The binder, an antibody Fv, covers a patch of strands and neighbouring loops on a MATH domain-containing protein from Mirini, where aromatic side chains lie among charged ones. All the structures and effects on binding described here come from prediction, with none measured at the bench.

Target: MEFLDYTWILTSKDLVESNQTLRSLSFRADTHGNLNATWFLKLYPKGHEGAEEGFCPIYLMCEETNIYPLEVSYFFTLTNRNAPENIVAKDTNVFEAGRGWGTQKLIELPRVLNPENGFLQRGRIYIKTELSYTLQKQTKWPVRPTAT

Starting design: VH: DVQLQESGPSLVKPSQTLSLTCSVTGDSIDSDHVSWIRKFPGNRLEYMGYVLDSGKTYYNPSLKSRISITRDTSKNQYYLDLNSVTTEDTATYYCANLVGDYWGQGTLVTVSA VL: DIVLTQSPATLSVTPGNSVSLSCRASQSVRSGLHWYQQKSHESPRLLIKAASQSVSGIPSRFSGSGSGTDFTLSINSVETEDFGMYFCQQPSSRPRTFGGGTKLEIK

This is the structural model for those sequences.
Amino acid sequence: MEFLDYTWILTSKDLVESNQTLRSLSFRADTHGNLNATWFLKLYPKGHEGAEEGFCPIYLMCEETNIYPLEVSYFFTLTNRNAPENIVAKDTNVFEAGRGWGTQKLIELPRVLNPENGFLQRGRIYIKTELSYTLQKQTKWPVRPTAT
Amino acid sequence: DVQLQESGPSLVKPSQTLSLTCSVTGDSIDSDHVSWIRKFPGNRLEYMGYVLDSGKTYYNPSLKSRISITRDTSKNQYYLDLNSVTTEDTATYYCANLVGDYWGQGTLVTVSA
Amino acid sequence: DIVLTQSPATLSVTPGNSVSLSCRASQSVRSGLHWYQQKSHESPRLLIKAASQSVSGIPSRFSGSGSGTDFTLSINSVETEDFGMYFCQQPSSRPRTFGGGTKLEIK
């Protein structure tokens, strides 16, 4: 099992003033030469068709991968200054290049923008994303004998 | 719901450049990675290439010196250019998202003198 | 390039009967194999992904199996709307490639 984390830092201005989707920096999951996958986060500050009003959907996007199918368990954590108030969403899905999965209910904009709720810390919100995956091997091809 | 639609000329002369546009409408998280695929007479399909959300491109080596895929993200349009066409490039051309669950209707392009 | 070989090239079937379509890869693609349907004058439609995973909106009579190099699409109780072309496609190795197709036609 392998895992990766990434924290995306956004300002209240990013959330309020953007009329288009927001894209994080790309981040990579490199494993001992077996998996090479590139990820990014995509956020809809104004929602999308099918999204609940007042929410900013967020998606984990697979940009590239050398392995398919790639089953990934992922967590999104919207960090609160009071840790028991963190909001967590998790799921497990199969990714391929060009596939995204996510949640529509992590970020409720009016709740997050109210400083009394503890998600906005010095004008910023923090979205931690954690990925874990198990690589399926299909390796019954003849190779040179190993010592064991 | 996402819709892809190809547009461009239906007839191109040999040695010219074939230029097609894929217009993407609707709201889908998976529509930022776009592929071009063509179907030859006789039902053979060829994966021509694709462009990622980052703008990075991948081309089929059989077309590498002739193909260019570009995009205009402000218009949500993707462009295929295929240089120096011959009659062997006569095909129905499709755009699709990279995952393959949204396809355009396809456009027949005939290369003929 | 990974060559995908589909057989048979043509399959005649009476509606209500079941069929199996074969796709063989020249190299292992693990479970990274998709199945598409294409009817006359339509665009391809994704039926099965990753060898055996269902796709939303696709009838349950379609199922896929296999891994490595040998793959099968099964259609239980073929309906008249199922006639057309079927293609396998691998997204695992560049360039991405398609099989030559199997035509499913009414007997």
């Amino acid at each position: 099992m392998e895992f990766l984390d990434y924290t995306w830092i956004l300002t209240s201005k990013d959330l309020v003033e953007s009329n288009q989707t927001l894209r994080s920096l790309s981040f990579r999951a490199d494993t001992h030469g077996n998996l090479n996958a590139t990820w990014f986060l995509k956020l809809y500050p104004k929602g999308h068709e099918g999204a609940e009003e007042g929410f900013c959907p967020i998606y984990l996007m697979c940009e590239e991968t050398n392995i398919y199918p790639l089953e990934v368990s992922y967590f999104f954590t919207l960090t609160n200054r009071n840790a028991p108030e963190n909001i967590v969403a998790k799921d497990t899905n199969v990714f391929e290049a060009g596939r995204g999965w996510g949640t529509q209910k992590l970020i409720e904009l009016p709740r997050v923008l109210n400083p009394e709720n503890g998600f906005l810390q010095r004008g910023r919100i923090y979205i931690k994303t954690e990925l874990s995956y198990t690589l399926q091997k299909q390796t019954k091809w003849p190779v040179r004998p190993t010592a064991t | 719901d996402v819709q892809l639609q190809e547009s461009g000329p239906s007839l191109v002369k040999p040695s010219q450049t074939l230029s097609l546009t894929c217009s993407v409408t609707g709201d889908s998280i998976d529509s930022d990675h776009v592929s071009w695929i063509r179907k030859f007479p006789g039902n053979r399909l060829e994966y021509m290439g694709y462009v990622l959300d980052s703008g990075k491109t991948y081309y089929n080596p059989s077309l590498k010196s002739r193909i260019s895929i570009t995009r205009d993200t402000s218009k949500n349009q993707y462009y295929l250019d295929l240089n120096s066409v011959t009659t062997e490039d006569t095909a129905t051309y499709y755009c699709a998202n990279l995952v393959g669950d949204y396809w355009g209707q396809g456009t027949l392009v005939t290369v003929s003198a | 390039d990974i060559v995908l070989t589909q057989s048979p090239a043509t399959l005649s079937v009476t509606p209500g009967n079941s069929v199996s379509l074969s796709c063989r890869a020249s190299q292992s693609v693990r479970s990274g194999l998709h199945w598409y349907q294409q009817k006359s004058h339509e665009s391809p439609r994704l039926l099965i992904k990753a060898a055996s995973q269902s796709v939303s909106g696709i009838p349950s009579r379609f199922s896929g199996s296999g891994s490595g190099t040998d793959f099968t699409l099964s259609i239980n109780s073929v309906e008249t709307e199922d006639f057309g072309m079927y293609f396998c496609q691998q997204p695992s190795s560049r360039p991405r490639t398609f099989g030559g197709g199997t035509k499913l036609e009414i007997k």

Binder residues carry H: or L: for the heavy or light chain, and target residues have no prefix. Numbering is sequential along each chain.

The first step, H:D30->M/L:P91->N, is predicted to impair binding. In CDR-H1, H:D30 makes a salt bridge with R99 and a hydrogen bond to the G100 backbone, while L:P91 in CDR-L3 rests against Y68. Methionine cannot reproduce those polar bonds, but the variant has no reliable placement, so its contacts are unknown.

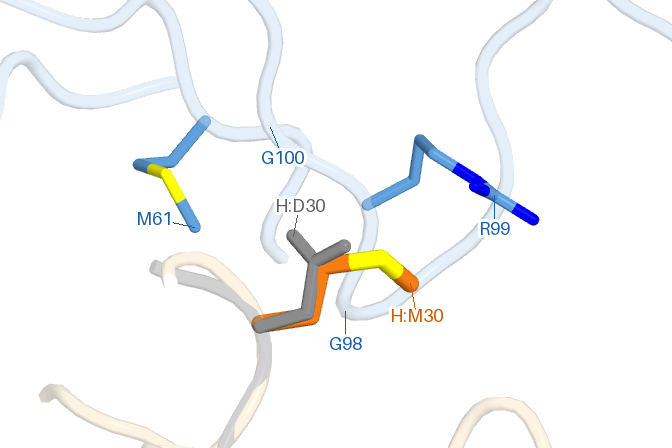
H:D30->M near M61, G98, R99 and G100, with the old side chain gray, the new one orange and target residues blue. Dashes in these pictures mark polar contacts in a single prediction; the discussion ignores those that don't recur across predictions.

With H:V99->D/L:S92->L, the modelled interaction gets much weaker and the pose becomes uncertain. H:V99 in CDR-H3 lies against E96, G98 and R99, whereas L:S92 only grazes N66 and Y68. A carboxylate beside E96 could be repelled, though the leucine may also contribute.

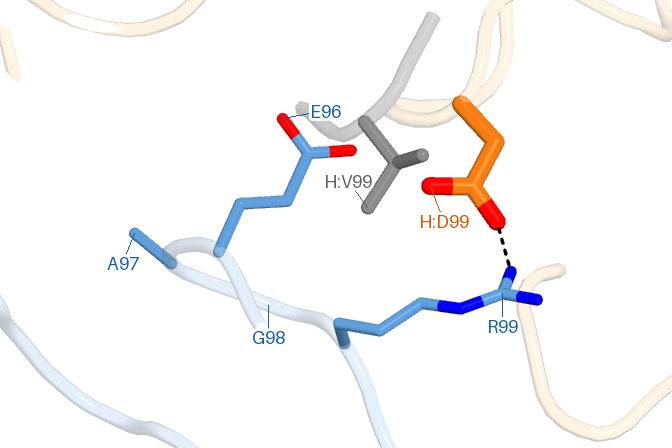
H:V99->D beside E96, A97, G98 and R99.

H:D30->Y/L:R30->E is expected to reduce affinity. Tyrosine gives up the charge that pairs with R99, and glutamate reverses the charge of a CDR-L1 residue that touches Q138. The model cannot settle on a binding mode.

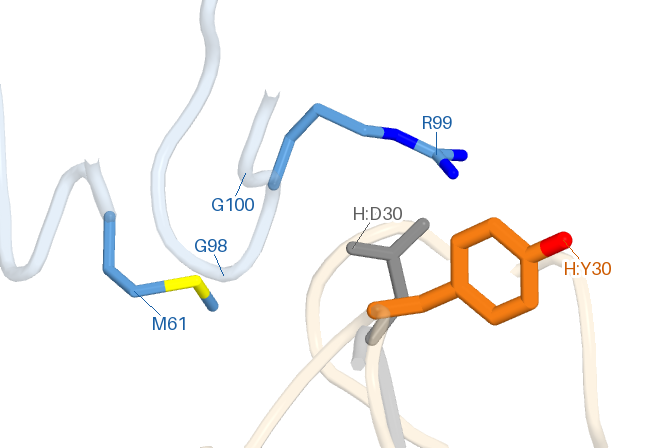
H:D30->Y among M61, G98, R99 and G100.

H:D30->I/L:S31->D is predicted to bind far worse, again without a trustworthy pose. Isoleucine can neither pair with R99 nor hydrogen-bond through its side chain, and aspartate puts a charge where L:S31 meets P69. Losing H:D30 is a recurring suspect, although it is never changed alone.

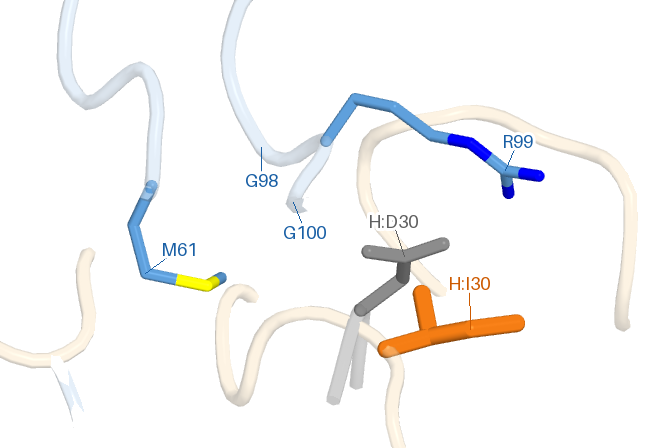
H:D30->I with M61, G98, R99 and G100.

Next, H:Y58->F/L:P91->V is expected to reduce affinity sharply. H:Y58 in CDR-H2 leans on E64 and hydrogen-bonds to it, and phenylalanine lacks the hydroxyl for that bond. Valine replaces the proline ring against Y68. With the complex poorly defined, either could be responsible.

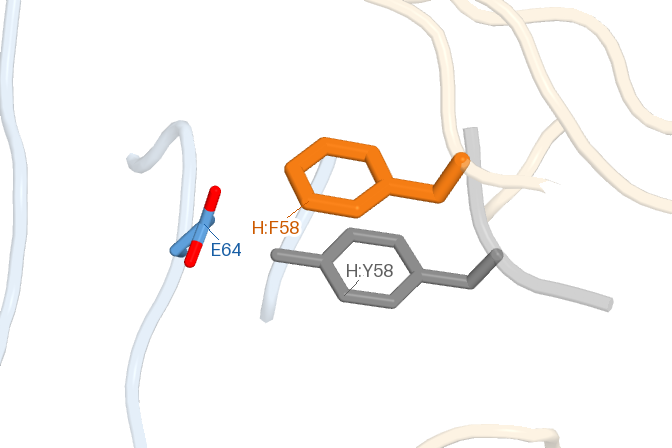
H:Y58->F next to E64.

The modelled interaction also weakens greatly with H:I29->L/L:R30->S. H:I29 nestles against Y44, Y59 and G100, with a backbone hydrogen bond to K42. Leucine is just as hydrophobic but branches differently, so shape may matter here. Serine also shortens the side chain that reaches Q138, and no dependable structure tells these effects apart.

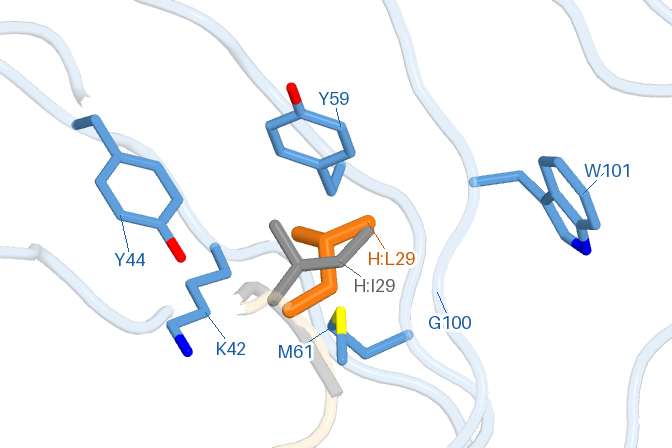
H:I29->L amid K42, Y44, Y59, M61, G100 and W101.

H:Y58->E/L:P91->M is predicted to impair binding severely. The fit is unresolved, but glutamate would set a like charge against E64, and methionine trades the rigid ring beside Y68 for a flexible chain.

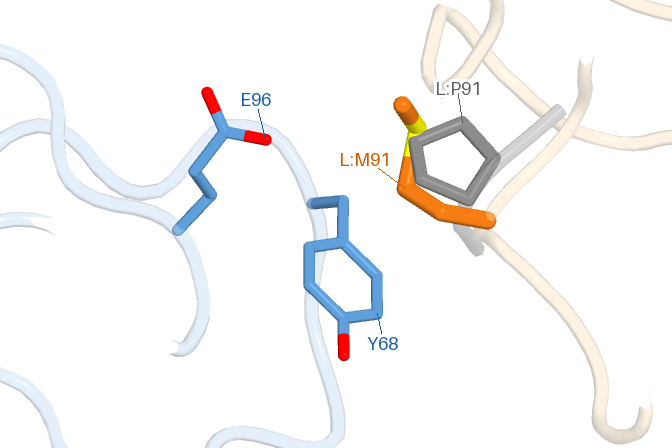
L:P91->M near Y68 and E96.

H:I29->F/H:D53->E is likewise predicted to bind much worse, with no credible docking. Phenylalanine may be too bulky for the space by Y44 and Y59. In CDR-H2, H:D53 touches F40 and forms a salt bridge with R23, and glutamate keeps the charge but lengthens its reach. The starting sequence remains the working design.

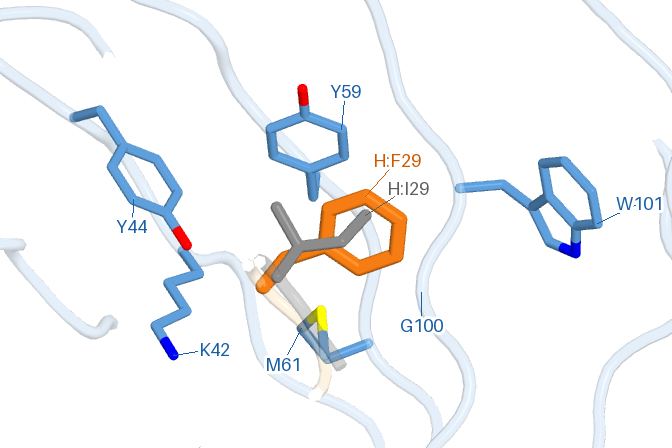
H:I29->F amid K42, Y44, Y59, M61, G100 and W101.

H:D53->F/L:S31->R is expected to enhance affinity, and becomes the working design. H:F53 gives up the salt bridge yet still lies against R23 and F40, both plausible partners for an aromatic ring. R23 now pairs with H:D32, which may compensate, and H:D27 gains packing and a hydrogen bond with Y44. L:R31 meets P69 as the serine did. The gain cannot be assigned to either change alone.

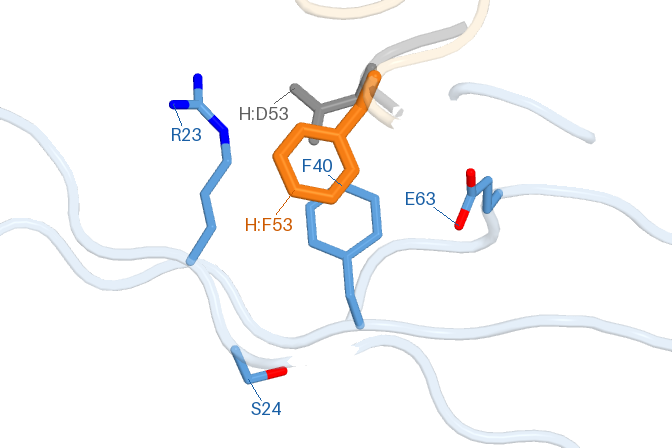
H:D53->F with R23, S24, F40 and E63.

On this background, H:S54->N/L:R30->D is predicted to impair binding and is dropped. H:S54 hydrogen-bonds to E63, whereas the larger asparagine merely brushes S26 and E63. L:R30 by now only skims Y68, and aspartate there makes no lasting contact. The lost hydrogen bond is the more visible cost.

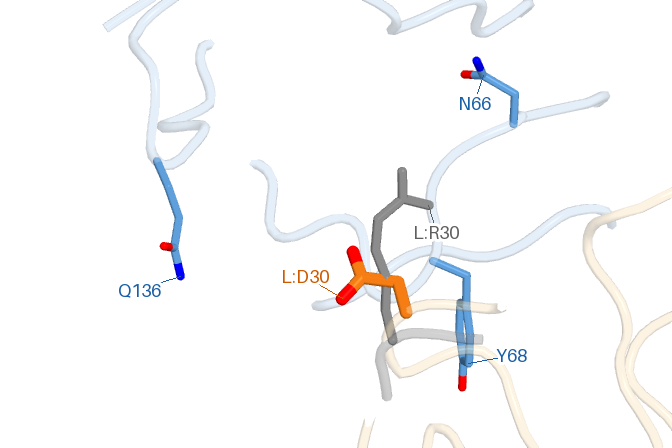
L:R30->D near N66, Y68 and Q136.

With H:D30->F/L:G32->N, the modelled interaction gets much weaker, so the working design stays. H:F30 still lies against R99, but the salt bridge and the bond to G100 are gone. L:N32 grazes Y68, where the glycine grazed P69 as well. Although H:D32 gains contact with F40, H:I29 loses its backbone bond to K42, H:D27 its packing on Y44 and L:P91 its packing on Y68. This suggests that the aspartate helps seat CDR-H1, though the added light-chain bulk may also disturb the fit.

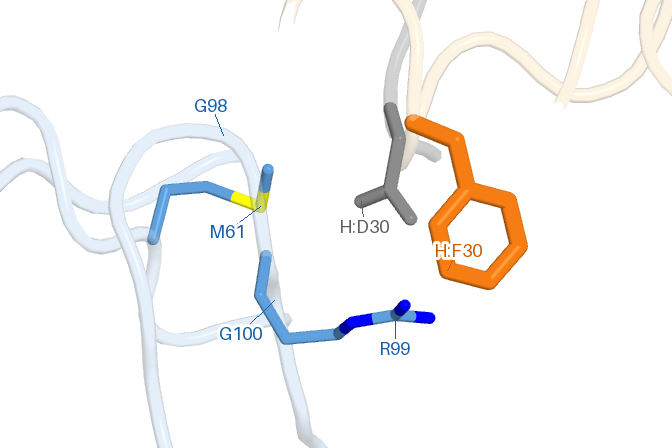
H:D30->F among M61, G98, R99 and G100.

H:I29->V/H:Y58->H is predicted to improve binding, and both changes carry forward. Valine keeps the backbone bond to K42 and the contacts with Y59, M61 and G100 that isoleucine makes in the working design. Like isoleucine, and unlike leucine or phenylalanine, it branches at the beta carbon. Histidine packs less against E64 but preserves the hydrogen bond, which phenylalanine cannot make and glutamate is ill suited to. These contacts suggest why the changes are tolerated without explaining the gain.

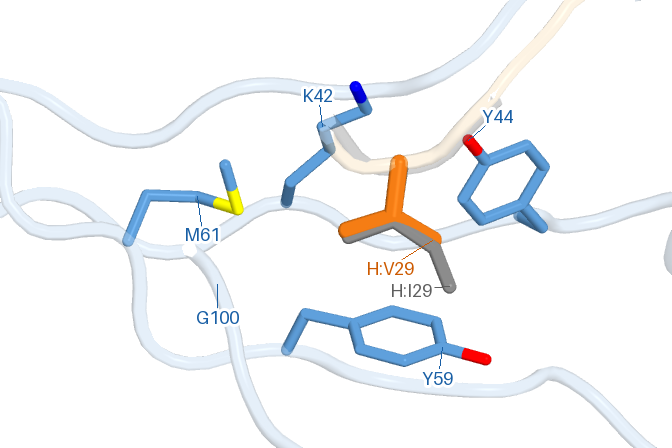
H:I29->V against K42, Y44, Y59, M61 and G100.

The modelled interaction gets stronger with H:H33->A/L:Q53->T, which joins the working design. Both changes give up contact: H:H33 in CDR-H1 presses on G98, which alanine hardly reaches, and threonine in CDR-L2 loses the glutamine's faint touch on V94. Meanwhile, H:F53 gains packing on F40 and a backbone hydrogen bond to R23, and H:S54 gains one to E63. Removing the histidine perhaps lets CDR-H2 settle closer.

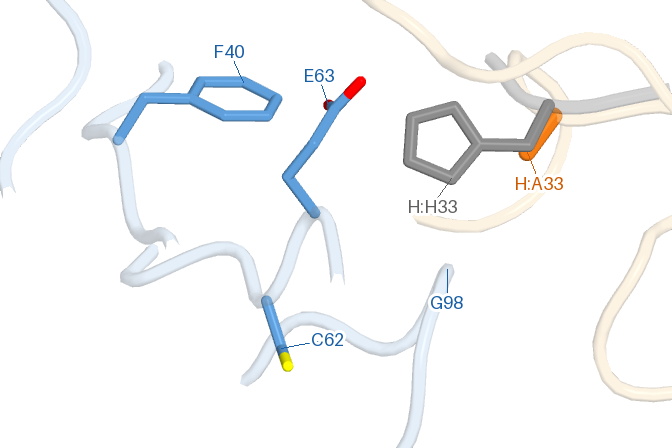
H:H33->A near F40, C62, E63 and G98.

H:L52->N/H:V99->A is expected to enhance affinity and is kept. In CDR-H2, a leucine lying against the acidic E63 and E64 gives way to an asparagine that hydrogen-bonds to E64, a more natural chemical match. H:Y50 also comes to touch and hydrogen-bond to E64, and H:F53 reaches C62, while the H:K56 salt bridge to E64 and the H:S54 backbone bond to E63 disappear. Alanine lets go of G98 and R99 but stays against E96, without the charge that aspartate would bring. The rearrangement around E64 may account for the gain, though neither change is isolated.

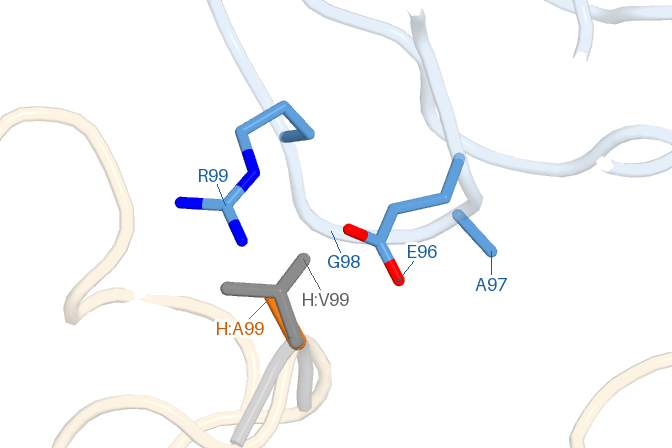
H:V99->A beside E96, A97, G98 and R99.

This is the best design of the run, confidently modelled and predicted to bind far better than the start. It carries H:I29->V/H:H33->A/H:L52->N/H:D53->F/H:Y58->H/H:V99->A/L:S31->R/L:Q53->T.

Final design: VH: DVQLQESGPSLVKPSQTLSLTCSVTGDSVDSDAVSWIRKFPGNRLEYMGYVNFSGKTHYNPSLKSRISITRDTSKNQYYLDLNSVTTEDTATYYCANLAGDYWGQGTLVTVSA VL: DIVLTQSPATLSVTPGNSVSLSCRASQSVRRGLHWYQQKSHESPRLLIKAASTSVSGIPSRFSGSGSGTDFTLSINSVETEDFGMYFCQQPSSRPRTFGGGTKLEIK

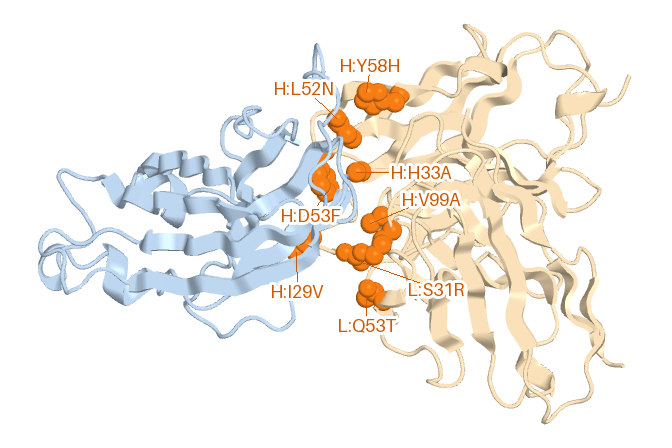
The final complex, with the target pale blue, the binder pale orange and side chains that differ from the start as orange spheres.

For this target, the predictions favor acidic partners for the basic residues: H:D30 and H:D101 at R99, and H:D32 at K42. They favor hydrogen-bond donors around the acidic pair, with H:Y50, H:N52, H:H58 and the charged L:R94 at E64, and the small H:S54 at E63. Between these polar sites, they prefer a compact, beta-branched H:V29 against Y44, Y59 and M61, and an aromatic H:F53 spanning F40, M61, C62, E63 and G98. Small neutral side chains suit H:33 and H:99, while H:L98 covers A97 and G98, and L:R31, L:H34, L:A50 and L:P91 enclose Y68 and P69.

Because every change comes paired with another, the cautions are less certain. The predictions argue against hydrophobic replacements for H:D30, leucine or phenylalanine at H:29, asparagine at H:54, loss of the donor at H:58, and acids at H:99 or L:31. They also favor leaving L:R30 and L:P91 as they are.